Student: The target is a polymerase beta nucleotidyltransferase domain-containing protein from Verrucomicrobiota, or possibly one domain of it: MSVEGISELKETAVAYQAAVQFPALNDPRYPVHRVARSLDPYLRVIVERFQPERIILFGSYAYGQPDEHSDFDLLIIRRNIISEKASNMEIAGAFWDVPGQRPSFTILSKTPERIADRLAVKSPFYEEILGKGLEVYVAS

The starting binder is a nanobody: QVQLQESGGGLVQAGGSLRLSCAVSGIIISSYFMYWYRQAPGKQRELVAIITYNGLTFYADSAKGRFTISRDNTKNTVYLQMDNLKPEDTAVYYCNAHRGSADYWGQGTQVTVSS

This is the structural model for those sequences.
Amino acid sequence: MSVEGISELKETAVAYQAAVQFPALNDPRYPVHRVARSLDPYLRVIVERFQPERIILFGSYAYGQPDEHSDFDLLIIRRNIISEKASNMEIAGAFWDVPGQRPSFTILSKTPERIADRLAVKSPFYEEILGKGLEVYVAS
Amino acid sequence: QVQLQESGGGLVQAGGSLRLSCAVSGIIISSYFMYWYRQAPGKQRELVAIITYNGLTFYADSAKGRFTISRDNTKNTVYLQMDNLKPEDTAVYYCNAHRGSADYWGQGTQVTVSS
């Protein structure tokens, strides 16, 4: 394999990884659109490293009145996790790879089955998130 | 005068399929979380499936991979497609619409799966 062949493989791999986009962040109906660039690189890290089924933005940036101290509140729907706490810690740890000043996050990792359990008892918290939240990512 | 009317139940052999319908009047289903529950004799009522306002679906473990919830907003109707039915799926199946303090239930439809 030549030096040119190695370089072409590296560029192809980089282009492949740069394909993830989050167009929902730019919907002007949602407050997050004003700060989409602040959230976008963190969503990219989550998707690239952990391949969740869905990411739902909730809280003030989805349906409230955020300010400069408000958290980005994310529900991360994943399968095959050891525990919700371990998943939250993995995700938060990966945020250190994003350069610049880090915004505040609330991360909730749930399996689809756990969400079904919460909805079976009509949890107001999960009904609000799943009814009013912004789906910023869904796996193909 | 909200009314939820289930239909499509009946007797079916194990491995068979049924499609349940829940025709709704008096509310607009696209503004509600729509649920299917079931209750076998002597057991507590249990969740089967959920469809949210935004069309997201969730399933109990016992239904996953075999049952599909869907809706048709133009007909104001929710469906439960049940495939590969087993005797343990025998129950009365209830449609439920829920939003905040509003909570509406149908009268149920019997599903019986014979071996």
């Amino acid at each position: 394999m030549s030096v040119e062949g190695i370089s072409e493989l590296k560029e192809t791999a980089v282009a492949y990884q740069a394909a993830v986009q989050f167009p929902a962040l730019n919907d002007p109906r949602y407050p997050v659109h004003r700060v989409a660039r602040s959230l976008d690189p963190y969503l990219r890290v989550i998707v690239e490293r952990f391949q969740p089924e869905r990411i739902i933005l909730f809280g003030s940036y989805a349906y409230g009145q955020p300010d400069e101290h408000s958290d980005f509140d994310l529900l991360i729907i994943r399968r095959n996790i050891i525990s919700e706490k371990a998943s939250n810690m993995e995700i938060a740890g990966a945020f250190w790879d994003v350069p610049g000043q880090r915004p505040s996050f609330t991360i909730l990792s749930k399996t689809p089955e756990r969400i079904a359990d919460r909805l079976a008892v009509k949890s107001p918290f999960y009904e609000e998130i799943l009814g009013k939240g912004l789906e910023v990512y869904v796996a193909s | 005068q909200v009314q939820l009317q289930e239909s499509g139940g009946g007797l079916v052999q194990a491995g068979g399929s049924l499609r349940l319908s829940c025709a709704v009047s008096g509310i607009i289903i696209s503004s509600y979380f729509m649920y299917w529950y079931r209750q076998a004799p002597g057991k507590q009522r249990e969740l089967v499936a959920i469809i949210t306002y935004n069309g997201l679906t969730f399933y109990a473990d016992s239904a996953k991979g075999r049952f599909t919830i869907s809706r048709d907003n133009t007909k104001n109707t929710v469906y439960l497609q049940m495939d590969n039915l087993k005797p343990e799926d025998t129950a009365v199946y209830y449609c439920n619409a829920h939003r905040g303090s509003a909570d509406y239930w149908g009268q149920g439809t019997q599903v019986t799966v014979s071996s």

Where do they meet?

Tutor: Mostly along the target's helices from Pro112 to Gly131, where hydrophobic Ile115, Leu119 and Leu130 lie near charged Lys122 and Glu127. The binder uses all three CDR loops and some framework. Numbering is sequential along each chain. Structures and binding changes alike are computed, with nothing measured in a lab.

Student: The first step changes the binder's phenylalanine 33 to histidine and phenylalanine 58 to lysine. What happens?

Tutor: Phe33 in CDR1 rests on target Leu119, Glu127, Leu130 and Gly131, while Phe58 in CDR2 covers Ile115, Ala116, Leu119 and Leu130. Predicted affinity is far lower, and the binder cannot be placed reliably. Polar replacements probably suit those leucines poorly, though the edits are not separated.

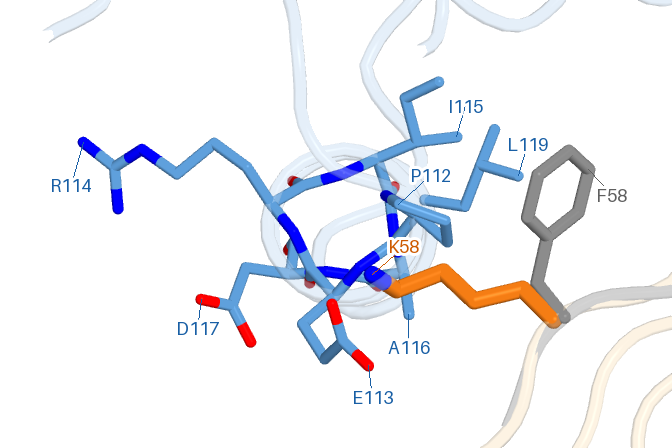
Phenylalanine 58 to lysine is overlaid on the earlier pose near Ile115 and Leu119, with the old side chain gray, the new orange and the target blue. The close-ups each come from a single predicted structure, whose polar contacts are dashed; some don't hold up in repeat predictions, and the text doesn't count them.

Student: What about phenylalanine 58 to glutamine alone?

Tutor: Taking the ring off that hydrophobic patch is predicted to destabilize the complex greatly. No dependable pose remains, suggesting that an amide cannot replace the ring's packing.

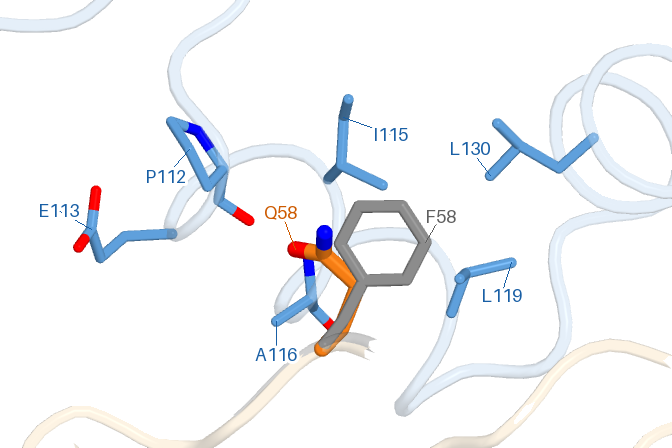
Phenylalanine 58 to glutamine is overlaid near target Ile115, Leu119 and Leu130.

Student: And tyrosine 35 to tryptophan with threonine 52 to alanine?

Tutor: Tyr35 in CDR1 lies against target Leu119 and Lys122, and hydrogen bonds to Glu127 and the Leu119 backbone. Thr52 in CDR2 only grazes Leu130. The variant is predicted to bind far worse, with its position uncertain. Tryptophan is bulkier and lacks tyrosine's hydroxyl, but either edit could be responsible.

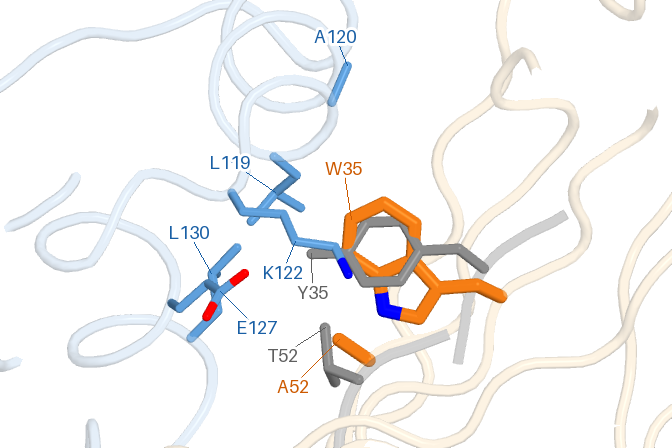
Tyrosine 35 to tryptophan and threonine 52 to alanine appear with target Leu119, Glu127 and Leu130.

Student: How does phenylalanine 33 to proline fare?

Tutor: Phe33 spans both target leucines, and with proline there the modelled interface deteriorates sharply. No contacts can be trusted. Proline offers less surface and may also distort the loop.

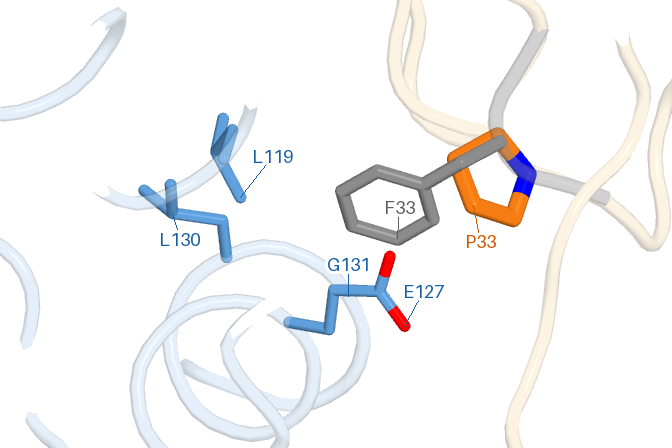
Phenylalanine 33 to proline is overlaid near target Leu119 and Leu130.

Student: And tyrosine 35 to glutamate?

Tutor: Tyr35 supplies both packing and hydrogen bonds around target Leu119. This edit is predicted to impair binding severely, leaving no credible pose. Glutamate might attract Lys122, but it gives up the ring and may repel Glu127.

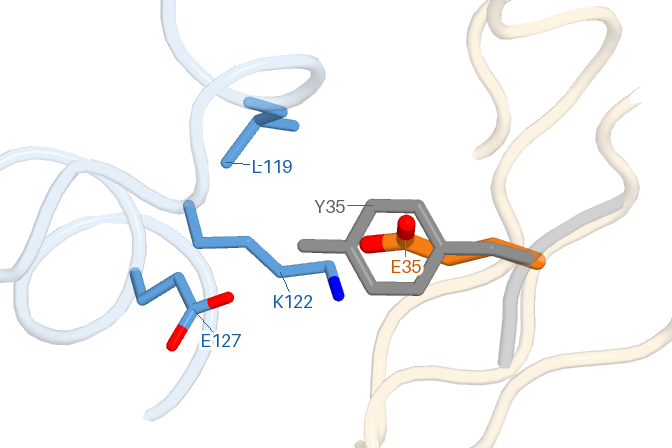
Tyrosine 35 to glutamate is overlaid near target Leu119, Lys122 and Glu127.

Student: What about tyrosine 35 to aspartate with leucine 56 to asparagine?

Tutor: Besides that same tyrosine, this replaces Leu56 in CDR2, which leans on target Arg54. Predicted affinity is again far lower, and the arrangement is unresolved. The result echoes glutamate at 35, although asparagine may contribute.

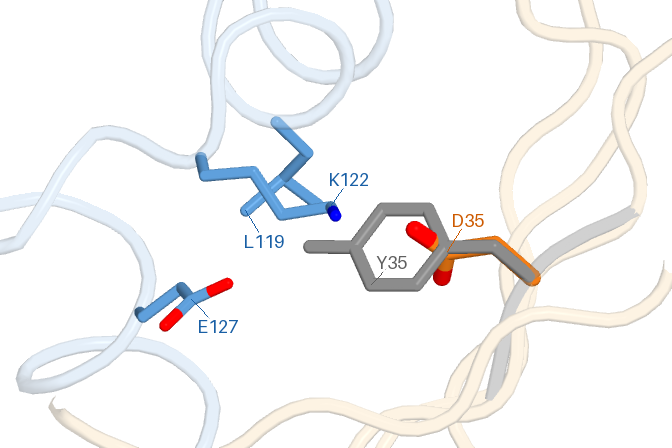
Tyrosine 35 to aspartate is overlaid near target Leu119, Lys122 and Glu127.

Student: And isoleucine 50 to phenylalanine with histidine 98 to glutamate?

Tutor: Ile50 in CDR2 touches target Leu119. His98 in CDR3 sits against Lys122 and hydrogen bonds to Glu127. The pair is predicted to destabilize the complex greatly, and no reliable placement emerges. Crowding at Leu119 and repulsion from Glu127 are both plausible.

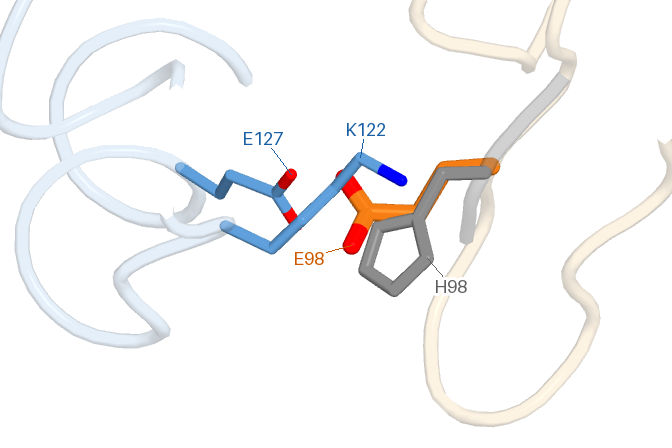
Histidine 98 to glutamate is overlaid near target Lys122 and Glu127.

Student: What follows from tyrosine 35 to lysine with phenylalanine 58 to glutamine?

Tutor: Both original rings contact target Leu119. The variant is predicted to bind far worse, without a settled pose. Gln58 has that effect alone, so this says little about Lys35.

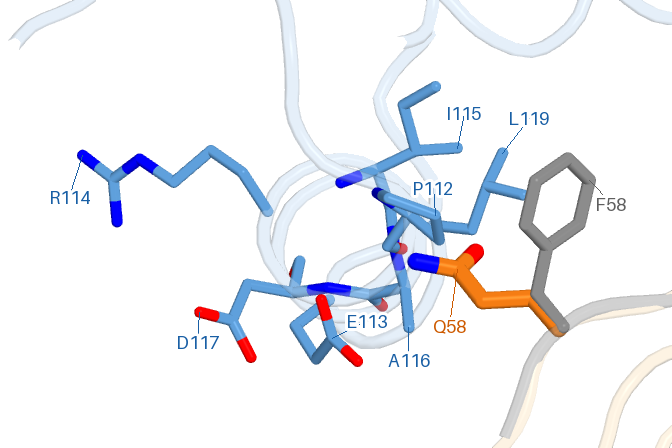
Phenylalanine 58 to glutamine is overlaid near target Ile115, Ala116 and Leu119.

Student: And leucine 56 to isoleucine?

Tutor: Leu56 rests on Arg54, in a target strand. Predicted affinity is higher, so this becomes the best design so far and Ile56 carries forward. It still touches Arg54, while binder Tyr35 loses its hydrogen bond to Glu127. These contacts do not explain the gain, though the different branching may suit the loop.

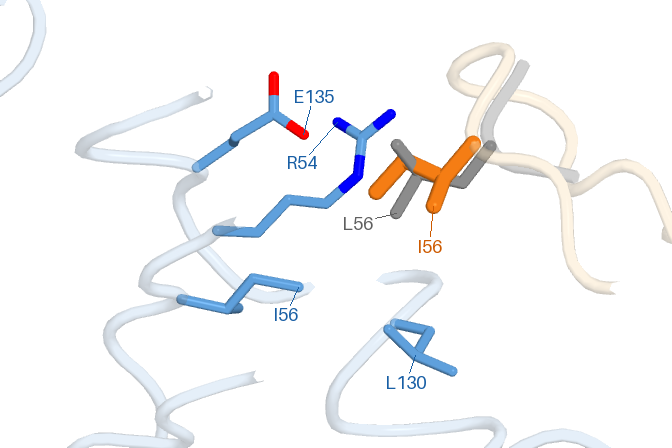
Leucine 56 to isoleucine appears with the target's Arg54, Ile56 and Glu135.

Student: From there, what about tyrosine 35 to tryptophan with histidine 98 to serine?

Tutor: Both old residues touch target Lys122, with Tyr35 bonding to the Leu119 backbone and His98 to Glu127. The modelled interface deteriorates greatly. Both bonds vanish: Trp35 lies on Leu119 and Ala120, and Ser98 bonds to Lys122. CDR2 gains contacts, but framework Tyr37 loses its bond to the target's Ala120 backbone and Leu47 its packing there. The binder seems to shift, perhaps to accommodate the larger ring.

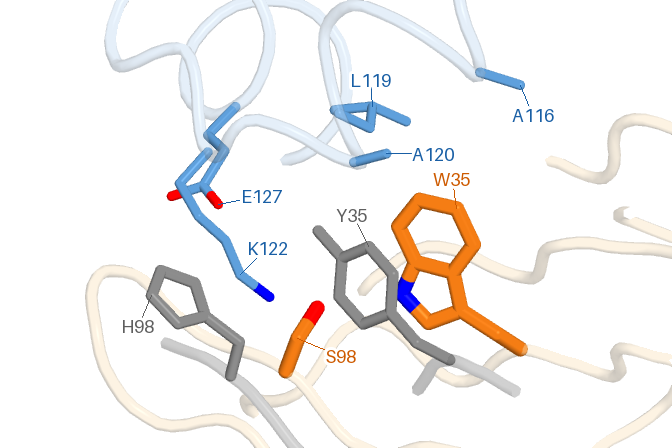
Tyrosine 35 to tryptophan and histidine 98 to serine appear with target Leu119, Ala120 and Lys122.

Student: And phenylalanine 33 to valine with isoleucine 50 to arginine?

Tutor: Phe33 covers the target leucines, and Ile50 now meets Ala116 as well as Leu119. Together the edits are predicted to impair binding severely. The pose is uncertain, but shrinking one side chain and charging another probably spoils the hydrophobic fit.

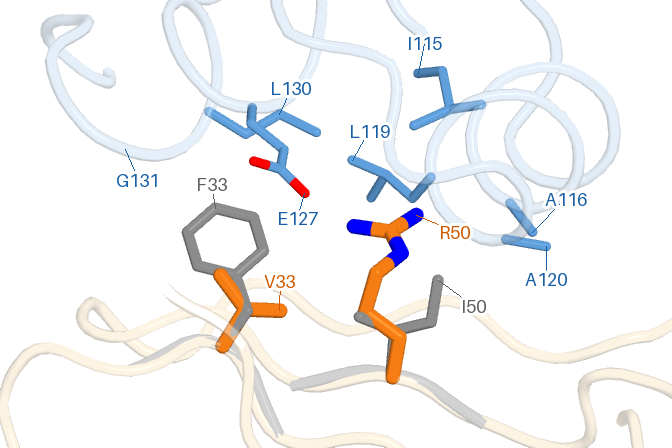
Phenylalanine 33 to valine and isoleucine 50 to arginine are overlaid near target Ala116, Leu119 and Leu130.

Student: What does threonine 52 to valine do?

Tutor: Thr52 only brushes target Leu130. With valine, predicted affinity is far lower. Val52 skims Leu119 and Leu130, and binder Ile50 leaves Ala116, while Tyr35 regains its Glu127 bond and binder Ile56 reaches target Glu135. Those shifts hardly explain so large a loss. Since valine is similar in shape, threonine's hydroxyl may be supporting the loop.

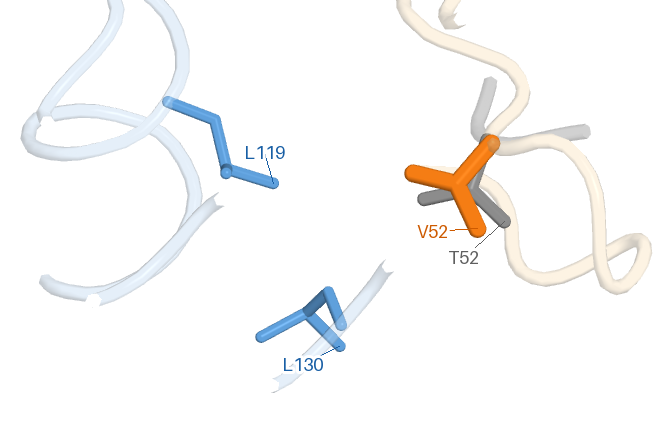
Threonine 52 to valine appears with target Leu119 and Leu130.

Student: And phenylalanine 58 to serine with asparagine 96 to glutamine?

Tutor: Phe58's patch now includes target Pro112, and Asn96 in CDR3 hydrogen bonds to Lys122. This step is predicted to destabilize the complex greatly, with no trustworthy pose. Losing the ring could be enough, so the effect of Gln96 is unknown.

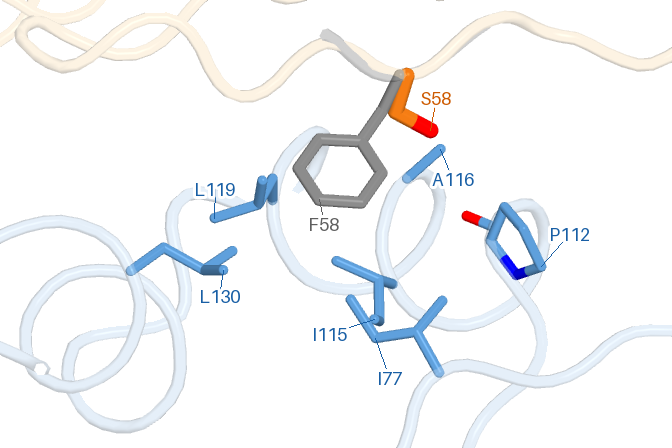
Phenylalanine 58 to serine is overlaid near target Pro112, Ile115 and Leu119.

Student: How about glycine 100 to tyrosine?

Tutor: Gly100 in CDR3 scarcely reaches target Glu127. Predicted affinity is essentially unchanged, and the edit is not kept. Tyr100 makes the same faint contact, so its ring apparently finds little to hold.

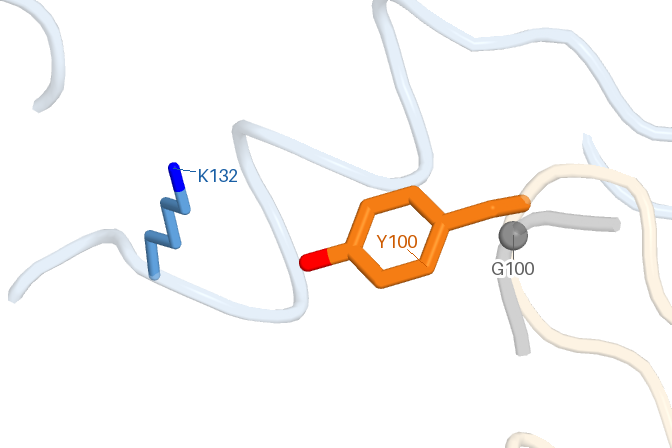
Glycine 100 to tyrosine appears with target Lys132.

Student: And tyrosine 53 to threonine with glycine 100 to isoleucine?

Tutor: Tyr53 in CDR2 lies on target Gly131 and bonds to its backbone, while Gly100 grazes Glu127. The pair is predicted to improve binding, and both edits join Ile56 in the best design so far. Thr53 just brushes Gly131, as Ile100 does Pro124 and Glu127. Such light contacts do not account for the gain, and neither edit can be credited alone.

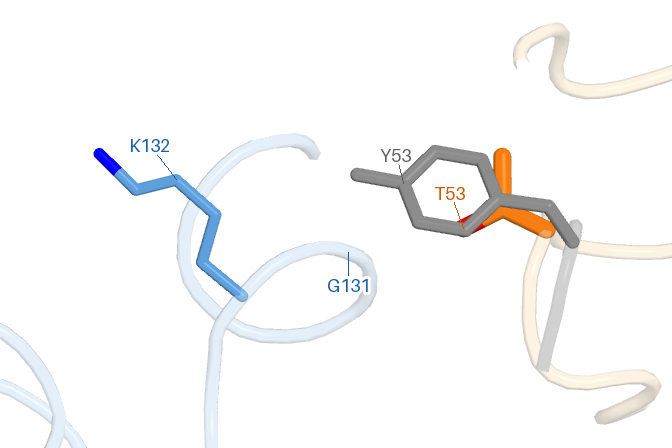
Tyrosine 53 to threonine appears with target Gly131 and Lys132.

Student: What about phenylalanine 58 to leucine?

Tutor: Phe58 contacts target Pro112, Ile115, Ala116, Leu119 and Leu130. The variant is predicted to bind worse. Leu58 keeps only Pro112 and Ile115, suggesting that the ring's reach matters along with its hydrophobicity.

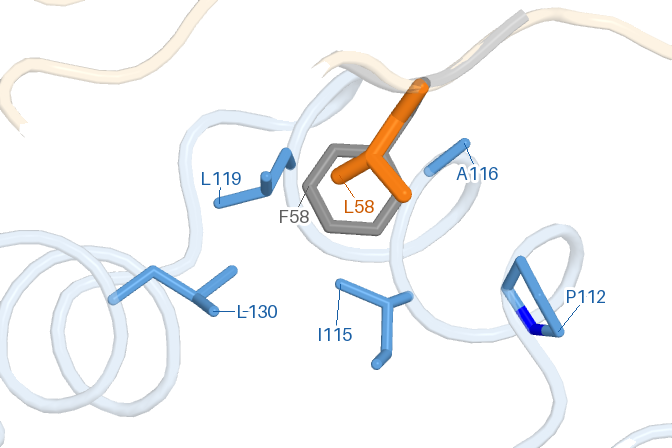
Phenylalanine 58 to leucine appears with target Pro112, Ile115 and Leu130.

Student: And threonine 52 to leucine with tyrosine 59 to tryptophan?

Tutor: These CDR2 residues lightly touch target Leu130 and Ala116, respectively. The modelled interface deteriorates sharply. Leu52 now presses on Leu130 and Trp59 stays marginal, but binder Asn54 loses its bond to the Gly131 backbone. That fits a role for Thr52 in shaping the loop, although Trp59 may contribute.

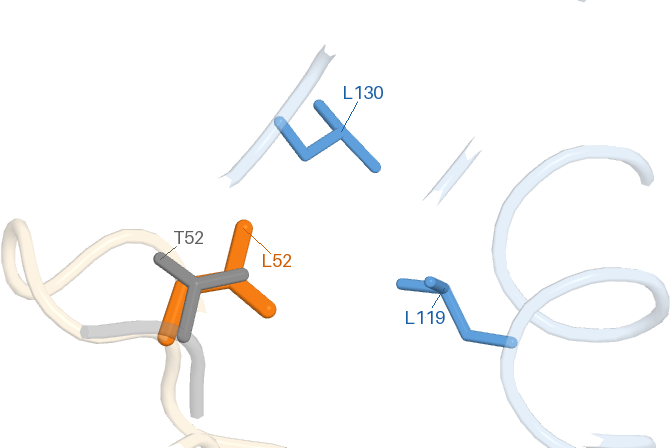
Threonine 52 to leucine appears with target Leu119 and Leu130.

Student: Which design is best overall?

Tutor: The one combining leucine 56 to isoleucine, tyrosine 53 to threonine and glycine 100 to isoleucine. It is predicted to bind far better than the start, with moderate confidence in its interface: QVQLQESGGGLVQAGGSLRLSCAVSGIIISSYFMYWYRQAPGKQRELVAIITTNGITFYADSAKGRFTISRDNTKNTVYLQMDNLKPEDTAVYYCNAHRISADYWGQGTQVTVSS

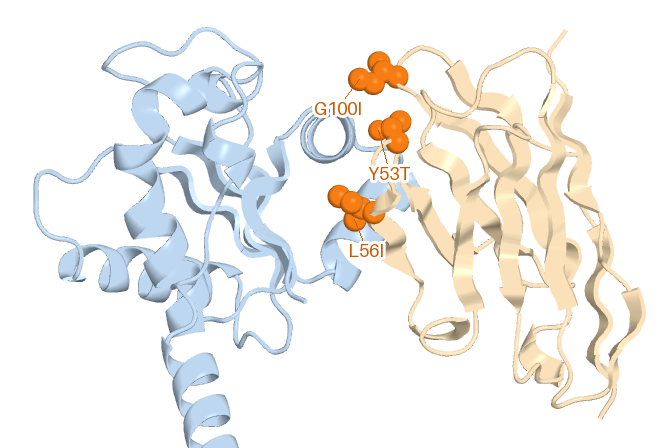
The final complex shows the target in pale blue and the binder in pale orange, with changed side chains as orange spheres.

Student: So what does this target want from a binder?

Tutor: The predictions favor hydrophobic cover over target Leu119 and Leu130, from aromatic Phe33, Tyr35 and Phe58 alongside aliphatic Ile50. Around that core, the best design keeps hydrogen bonds from Tyr35, Tyr37 and Asn54 to the target backbone, and from Asn96 and His98 to target Lys122 and Glu127, though only Tyr35 among these is edited alone. The predictions also favor threonine at binder position 52, isoleucine at 56, and Thr53 together with Ile100 at the rim. They disfavor trading the core rings for smaller or charged side chains, and replacing Thr52 with a nonpolar residue, however slight its contact looks.